The starting design is a nanobody that sits against the strands and adjoining loops of its target, the autoproteolytic subunit of translesion error-prone DNA polymerase V.

Target sequence: MDGEDFFGAAYKGSKQFTQQQVKTANATGFGAAADDYAERGIDLNEQLIKNKPATFFFKMKGDAMQQAGIFDGDILIVDRSLKLVNGKIIVAVLNGELLVRRFHKNFSSAFLIPENTRYKPVNLAEFSDFKVWGVVVHSIRSFEKLI

Starting nanobody: EVQLVESGGGLVQPGGSLRLSCAASGRDISTWLLAWYRQAPGKGRELVAGIDAGGSTDYADSVKGRFTISRDNAKNTLYLQMNSLRPEDTAVYYCVALDLNDYLGARINGKPKLYWGQGTLVTVSS

Predicted complex (target, then binder):
């Protein structure tokens, strides 16, 4: 079943995540240095949200985007201010329902493409009620309570 | 608004080449979906070639291997290189542009607007 259930909430922007003291041992061969991390707090809202008034959070339902690294229960960060170009992962509205798919259009056709071979692309050539709700920019997955 | 102006059409012998240009003005079309359509006498318009912002292209089967669509976003211009021309390529060629952002959210309640040029005539005859 590809009926995806979305939990869309507007970004409120009022919470501050100020100090996260990250202690690391030694710099690794990958260029990460303890000094870069130990003295700075990390606020994920500041790291992940570029346009706060246009940013919304959704809960992913289903596995249609699994091969793109988006799994059931993930929190999706969706930006409505971004320009749409081919290849973006989007939240689409189709027949009043929300879907998360990869978007591709040429002049002869438009496709909502799943990232899971169990699902078929939706060809939008004859749909008049299709809309792009916003562009998915991040997915956040929790491993603590996954089922 | 966007204005699209085609140029480069003309008379050419079979096997010859032409390069069509489409200059856009009024708005930056660098993120837009662009295409060439053509209309032969007594026929409907048909897609010849399309190109998206990332450079992905598609072609009608009848022109594959002979025509090359390209874009120069710095000049806000779309091109069609037509090689190995045949009499059946005779048509008025139109530049077409579509802003994919027209699909975004509550900003659009209908179908996206297509912008068309006025056309340039290509005649292939001996």
């Amino acid at each position: 079943m590809d009926g995806e259930d979305f939990f869309g909430a507007a970004y409120k922007g009022s919470k501050q995540f100020t100090q996260q003291q990250v202690k690391t041992a030694n710099a690794t061969g990958f260029g990460a240095a303890a000094d870069d991390y130990a003295e700075r707090g990390i606020d994920l809202n500041e790291q992940l949200i570029k346009n706060k008034p246009a940013t919304f959070f959704f809960k992913m339902k289903g596995d249609a985007m699994q091969q793109a690294g988006i799994f059931d229960g993930d929190i999706l960060i969706v930006d409505r201010s971004l320009k749409l170009v081919n290849g973006k992962i989007i939240v689409a509205v189709l027949n009043g329902e929300l879907l998360v798919r990869r978007f591709h259009k040429n002049f002869s056709s438009a496709f909502l493409i799943p990232e899971n071979t169990r699902y078929k692309p939706v060809n939008l050539a004859e749909f008049s009620d299709f809309k792009v709700w916003g562009v998915v920019v991040h997915s956040i997955r929790s491993f603590e309570k996954l089922i | 608004e966007v204005q699209l102006v085609e140029s480069g059409g003309g008379l050419v012998q079979p096997g010859g080449s032409l390069r069509l240009s489409c200059a856009a003005s009024g708005r930056d079309i660098s993120t837009w979906l662009l295409a060439w359509y053509r209309q032969a006498p007594g026929k409907g318009r048909e897609l010849v070639a399309g190109i998206d912002a990332g450079g992905s292209t598609d072609y009608a089967d009848s022109v594959k291997g002979r025509f090359t669509i390209s874009r120069d976003n710095a000049k806000n211009t779309l091109y069609l290189q037509m090689n190995s021309l045949r009499p059946e390529d005779t048509a008025v060629y139109y530049c077409v542009a579509l802003d994919l952002n027209d699909y975004l959210g509550a900003r659009i309640n209908g179908k996206p607007k297509l912008y068309w040029g006025q056309g340039t005539l290509v005649t292939v005859s001996s």

Residues are numbered sequentially along each chain, not by an antibody scheme. The binder's CDR1, CDR3 and framework surround target Phe107, while CDR2 meets target Asn86 and Asn106. CDR3 also covers target Leu84 and Val85 and pairs its backbone with target Val132. All structures here are predictions, and every outcome is computed from the modelled interface rather than measured. Each variant is made from the working design, the best one so far.

Q: Binder Leu100 in CDR3 rests against target Leu84, Val85, Phe103 and Lys105. Its neighbour Asn101 touches target Lys83 and hydrogen-bonds to the Leu84 backbone. What do Leu100Arg and Asn101Ser do together?

A: The variant underperforms the starting design by a wide margin in silico and has no reliable pose. Arginine may be unwelcome on a largely nonpolar patch beside a lysine, and serine may be too short for the hydrogen bond, but their effects cannot be separated here.

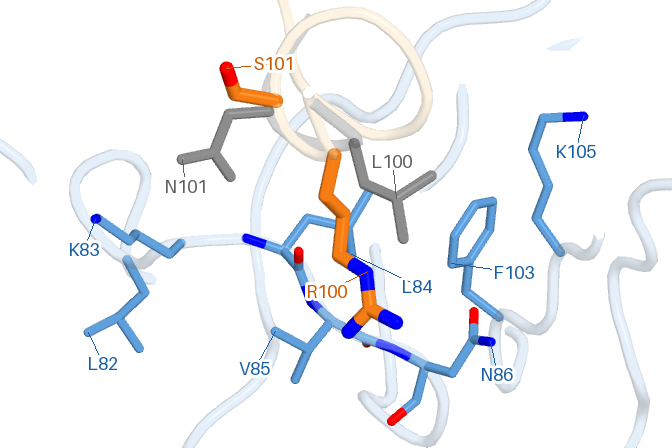
Leu100Arg and Asn101Ser are laid onto the earlier pose, with old side chains gray, new ones orange, and target residues including Lys83, Leu84 and Phe103 blue. The close-ups each come from a single predicted structure, whose polar contacts are dashed; some don't hold up in repeat predictions, and the text doesn't count them.

Q: In CDR2, binder Asp52 lies against target Asn86 and hydrogen-bonds to it. How does Asp52Tyr fare?

A: It underperforms heavily in silico, and the nanobody cannot be placed with confidence. The bulky ring probably cannot reproduce aspartate's close polar contact.

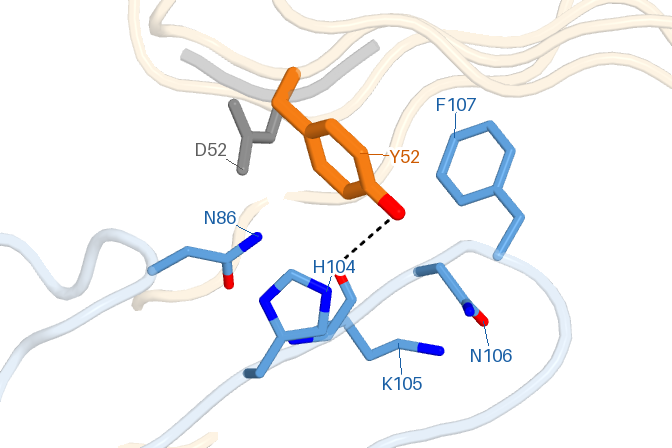
Asp52Tyr is shown with target Asn86 and His104 through Phe107.

Q: Binder Ala35 in CDR1 touches target Phe107. What follows from Ala35Trp?

A: In silico, this variant greatly underperforms the working design. Its pose is uncertain, but tryptophan plausibly fills the space that alanine leaves for the target's ring.

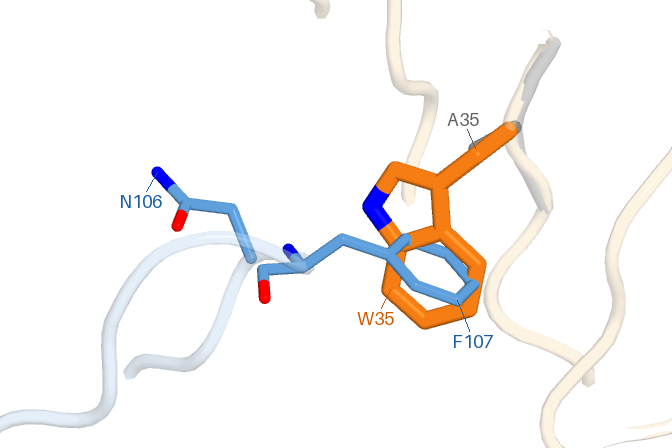
Ala35Trp is overlaid on the earlier pose beside target Asn106 and Phe107.

Q: What if Leu100His alone replaces the binder leucine that meets target Leu84, Val85, Phe103 and Lys105?

A: The result underperforms severely in silico, with no dependable pose. As with arginine, the likely problem is a polar side chain on a patch that suits an aliphatic one.

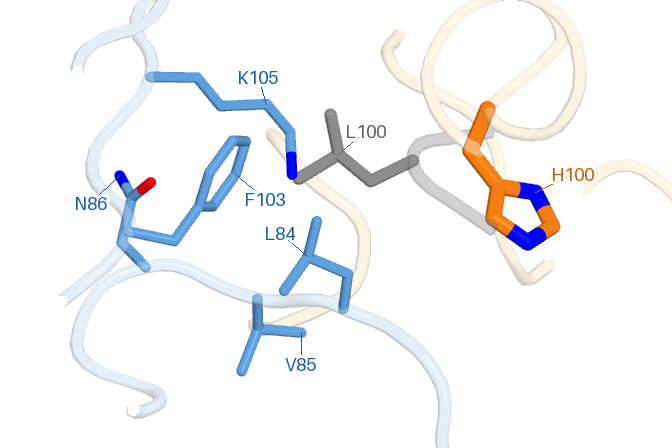
Leu100His appears with target Leu84, Val85, Phe103 and Lys105.

Q: Binder Tyr103 in CDR3 contacts target Lys105, Phe130 and Val132, and shares a backbone hydrogen bond with that valine. Binder Asn101 engages target Lys83 and Leu84. How do Asn101Asp and Tyr103Ser fare as a pair?

A: They underperform by a large margin in silico, leaving the pose unresolved. Serine gives up the ring's packing surface, and aspartate lacks asparagine's side-chain hydrogen-bond donor. Either or both could be responsible.

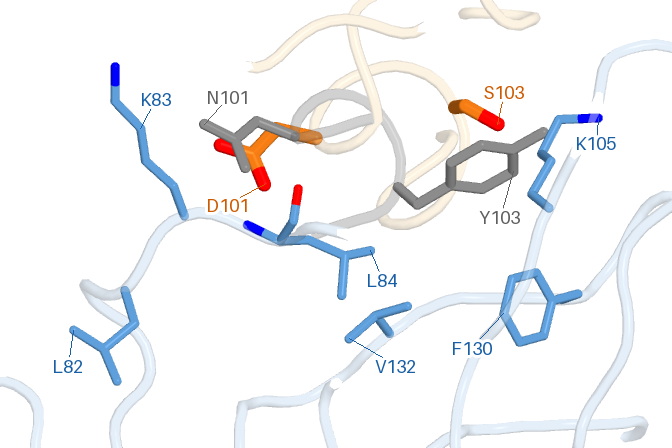
Asn101Asp and Tyr103Ser are laid onto the earlier pose near target Lys83, Leu84, Phe130 and Val132.

Q: Binder Leu33 in CDR1 lies along target Lys105, Asn106 and Phe107. What is the effect of Leu33Ile?

A: The variant underperforms in silico, and its placement is uncertain. Isoleucine is the same size as leucine but branches closer to the backbone, which suggests that shape matters here as well as hydrophobicity.

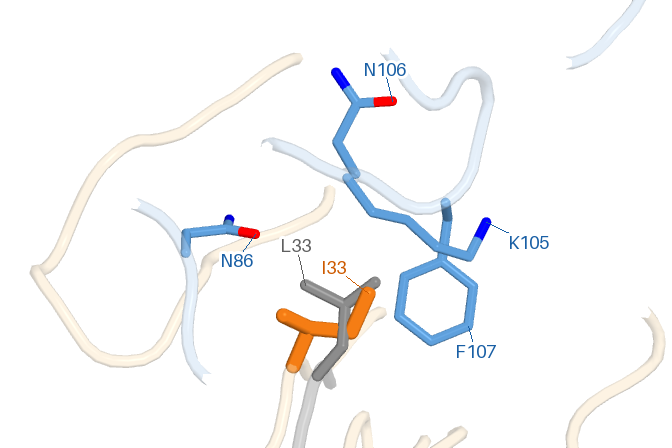
Leu33Ile is drawn with target Asn86, Lys105, Asn106 and Phe107.

Q: Binder Asn101 leans on target Lys83 and hydrogen-bonds to the Leu84 backbone. What does Asn101Met do?

A: It underperforms in silico. Methionine only grazes those residues, while binder Leu47 loses contact with target Phe107 and binder Leu98 with target Lys105. The missing hydrogen bond is a likely cause, since methionine has no amide to offer the backbone.

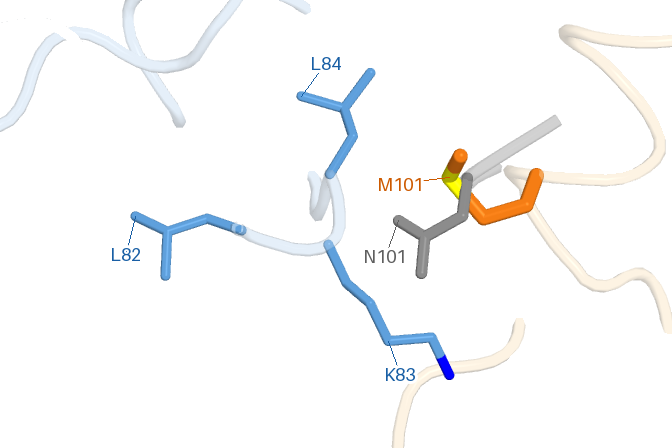
Asn101Met is shown beside target Leu82, Lys83 and Leu84.

Q: Binder Tyr103 meets target Lys105, Phe130 and Val132, while binder Ala106, also in CDR3, has no steady contact. What comes of Tyr103Phe with Ala106Lys?

A: The pair performs about level with the working design in silico and is not kept. The phenylalanine still touches target Lys105 and Val132, but the Phe130 contact and the backbone bond are gone. The lysine merely brushes target Glu4, Lys131 and Val132, and binder Leu104 picks up target Gly134. An aromatic ring may do much of tyrosine's job, though the replacements could also offset each other.

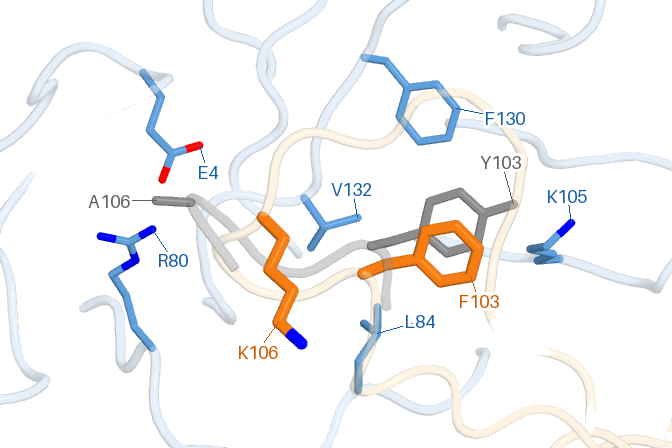
Tyr103Phe and Ala106Lys appear with target Glu4, Lys105, Phe130 and Val132.

Q: Returning to binder Leu33, against target Lys105, Asn106 and Phe107, how does Leu33Phe compare?

A: It underperforms sharply in silico and yields no trustworthy pose. The ring may be too large for a space that also seems sensitive to isoleucine's branching.

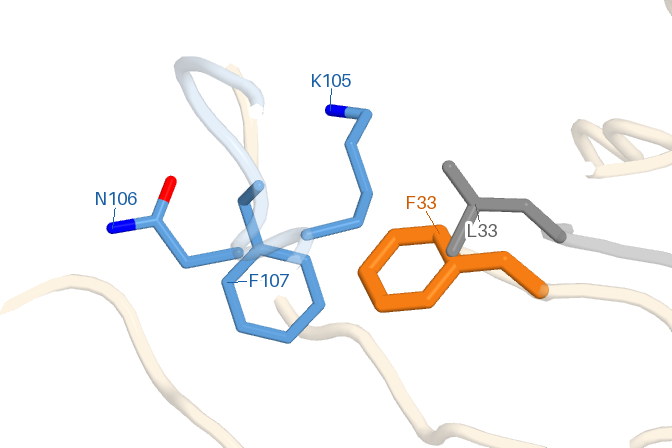
Leu33Phe is shown with target Lys105, Asn106 and Phe107.

Q: Binder Ala53 in CDR2 makes only faint contact with target Val85. What happens with Ala53Ile?

A: This variant strongly underperforms in silico, without a settled pose. A light contact need not mean spare room, and a branched side chain may crowd the target or distort CDR2.

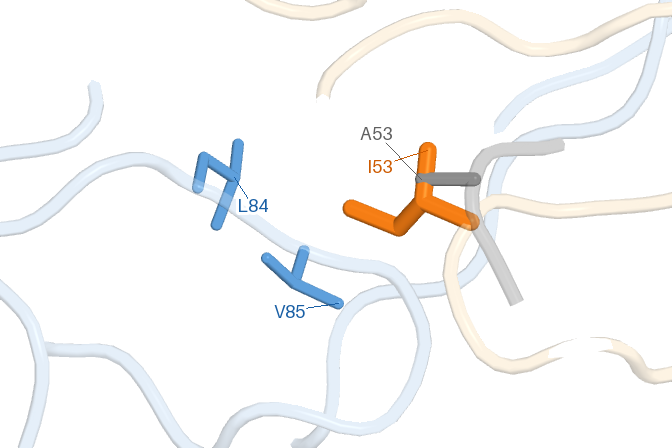
Ala53Ile is drawn beside target Leu84 and Val85.

Q: Binder Asp58 in CDR2 rests on target Asn106. What does Asp58Glu change?

A: The variant outperforms by a wide margin in silico and becomes the working design. Glu58 touches target Asn106 and Phe107 and hydrogen-bonds to the backbone of Phe107 and Ser108, as well as to the Ser108 side chain. Binder Leu98 loses its contact with target Lys105. The charge is unchanged, so the gain probably comes from reach, with an extra methylene bringing the carboxylate up to the loop's hydrogen-bond donors.

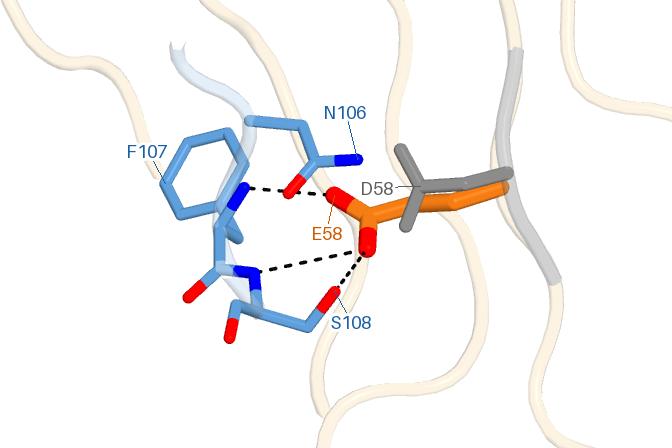
Asp58Glu appears with target Asn106, Phe107 and Ser108.

Q: Binder Leu34 in CDR1 scarcely reaches target Phe107. With Glu58 in place, how does Leu34Val fare?

A: In silico it underperforms, so leucine stays. Valine's contact is just as faint, and the model picks up a backbone hydrogen bond between binder Gly105 and target Val132, also seen in the starting design. These contacts do not explain the decline.

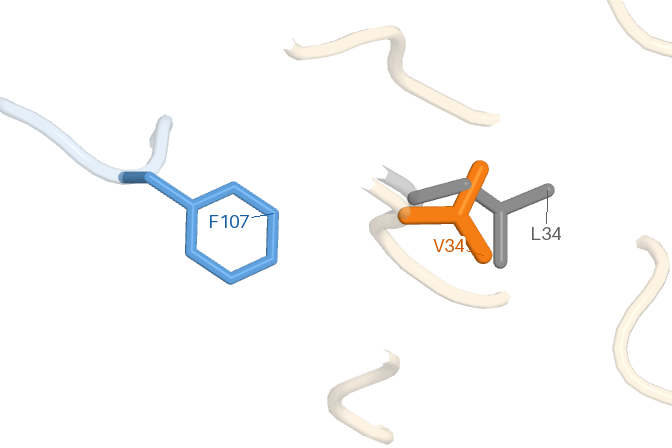
Leu34Val is shown with target Phe107.

Q: In CDR3, binder Leu98 touches target Phe107, and binder Ile108 has no consistent partner. What do Leu98Glu and Ile108Phe do together?

A: They outperform the working design in silico, and both are carried forward. Glu98 keeps the Phe107 contact and forms a salt bridge with target Lys105. Phe108 settles against target Phe130, and their backbones hydrogen-bond. The bond from binder Gly105 to target Val132 appears here too, while binder Tyr103 loses a contact with target Phe103. Charge pairing and aromatic packing could each help, but neither replacement is tested alone.

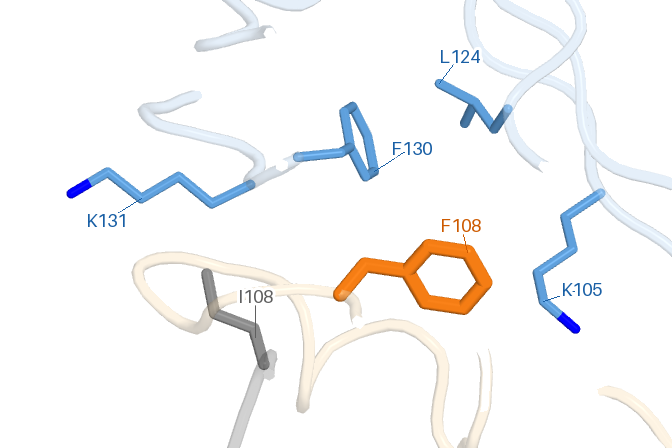
Ile108Phe is drawn with target Lys105, Leu124, Phe130 and Lys131.

Q: Binder Leu104 in CDR3 now lies against target Val132. What results from Leu104Phe?

A: This replacement outperforms in silico and joins the working design. The ring spans target Val132, Trp133 and Gly134. Binder Tyr103 regains target Phe103, though binder Gly105 loses its backbone bond. A broad, flat side chain probably covers this strand more fully than leucine can.

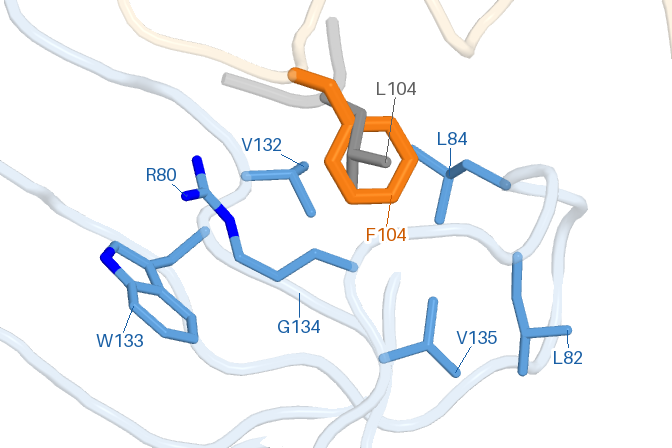
Leu104Phe appears with target residues including Leu84, Val132, Trp133 and Gly134.

Q: Binder Glu58 touches target Asn106 and Phe107 and hydrogen-bonds to Phe107 and Ser108. How does Glu58Tyr compare?

A: Tyrosine underperforms glutamate in silico and is not kept. It only skims target Asn106 and Ser108, and the hydrogen bonds disappear, although binder Val96 gains contact with target Phe107. Taken with the aspartate result, this suggests that the loop favors a carboxylate held at glutamate's length.

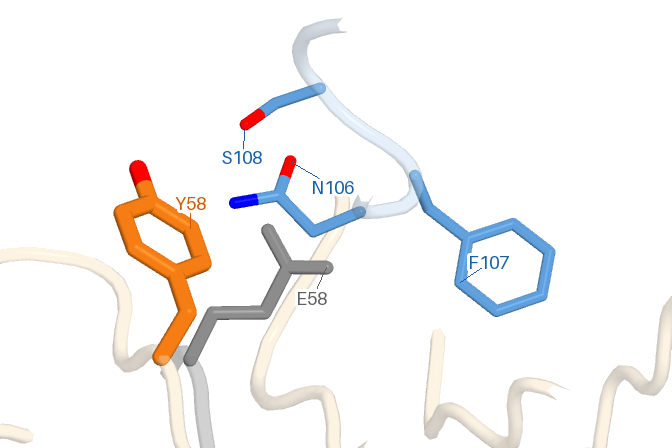
Glu58Tyr is shown beside target Asn106, Phe107 and Ser108.

The best design overall carries Asp58Glu, Leu98Glu, Leu104Phe and Ile108Phe. It far outperforms the starting design in silico, and its interface is predicted with confidence.

Final nanobody: EVQLVESGGGLVQPGGSLRLSCAASGRDISTWLLAWYRQAPGKGRELVAGIDAGGSTEYADSVKGRFTISRDNAKNTLYLQMNSLRPEDTAVYYCVAEDLNDYFGARFNGKPKLYWGQGTLVTVSS

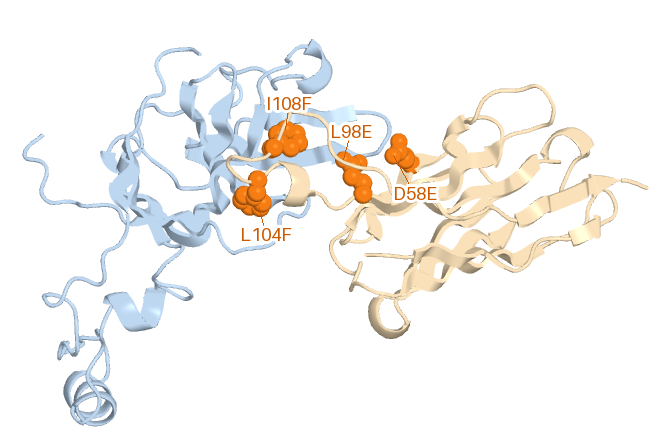
The final complex shows the target in pale blue and the binder in pale orange, with side chains that differ from the start as orange spheres.

Against this target, the predictions favor a binder that cradles target Phe107 with Leu33, a small Ala35 and the framework's Tyr37 and Leu47, while binder Glu58 hydrogen-bonds to the same loop. In CDR3, they favor aliphatic Leu100 on the patch around target Leu84 and Val85, and aromatic rings at binder positions 103 and 104 along the strand from target Phe130 to Gly134. Binder Glu98 and Phe108 are favored as a pair, the first beside target Lys105 and the second against target Phe130 and Lys131. Short polar side chains suit binder positions 52 and 101, where aspartate meets target Asn86 and asparagine meets the target's Leu84 backbone.

The predictions disfavor added bulk at binder positions 35, 52 and 53, a reshaped side chain at 33, valine at 34 and polar residues at 100. They also weigh against giving up the hydrogen bonds at 58 or 101 for a larger, less polar side chain.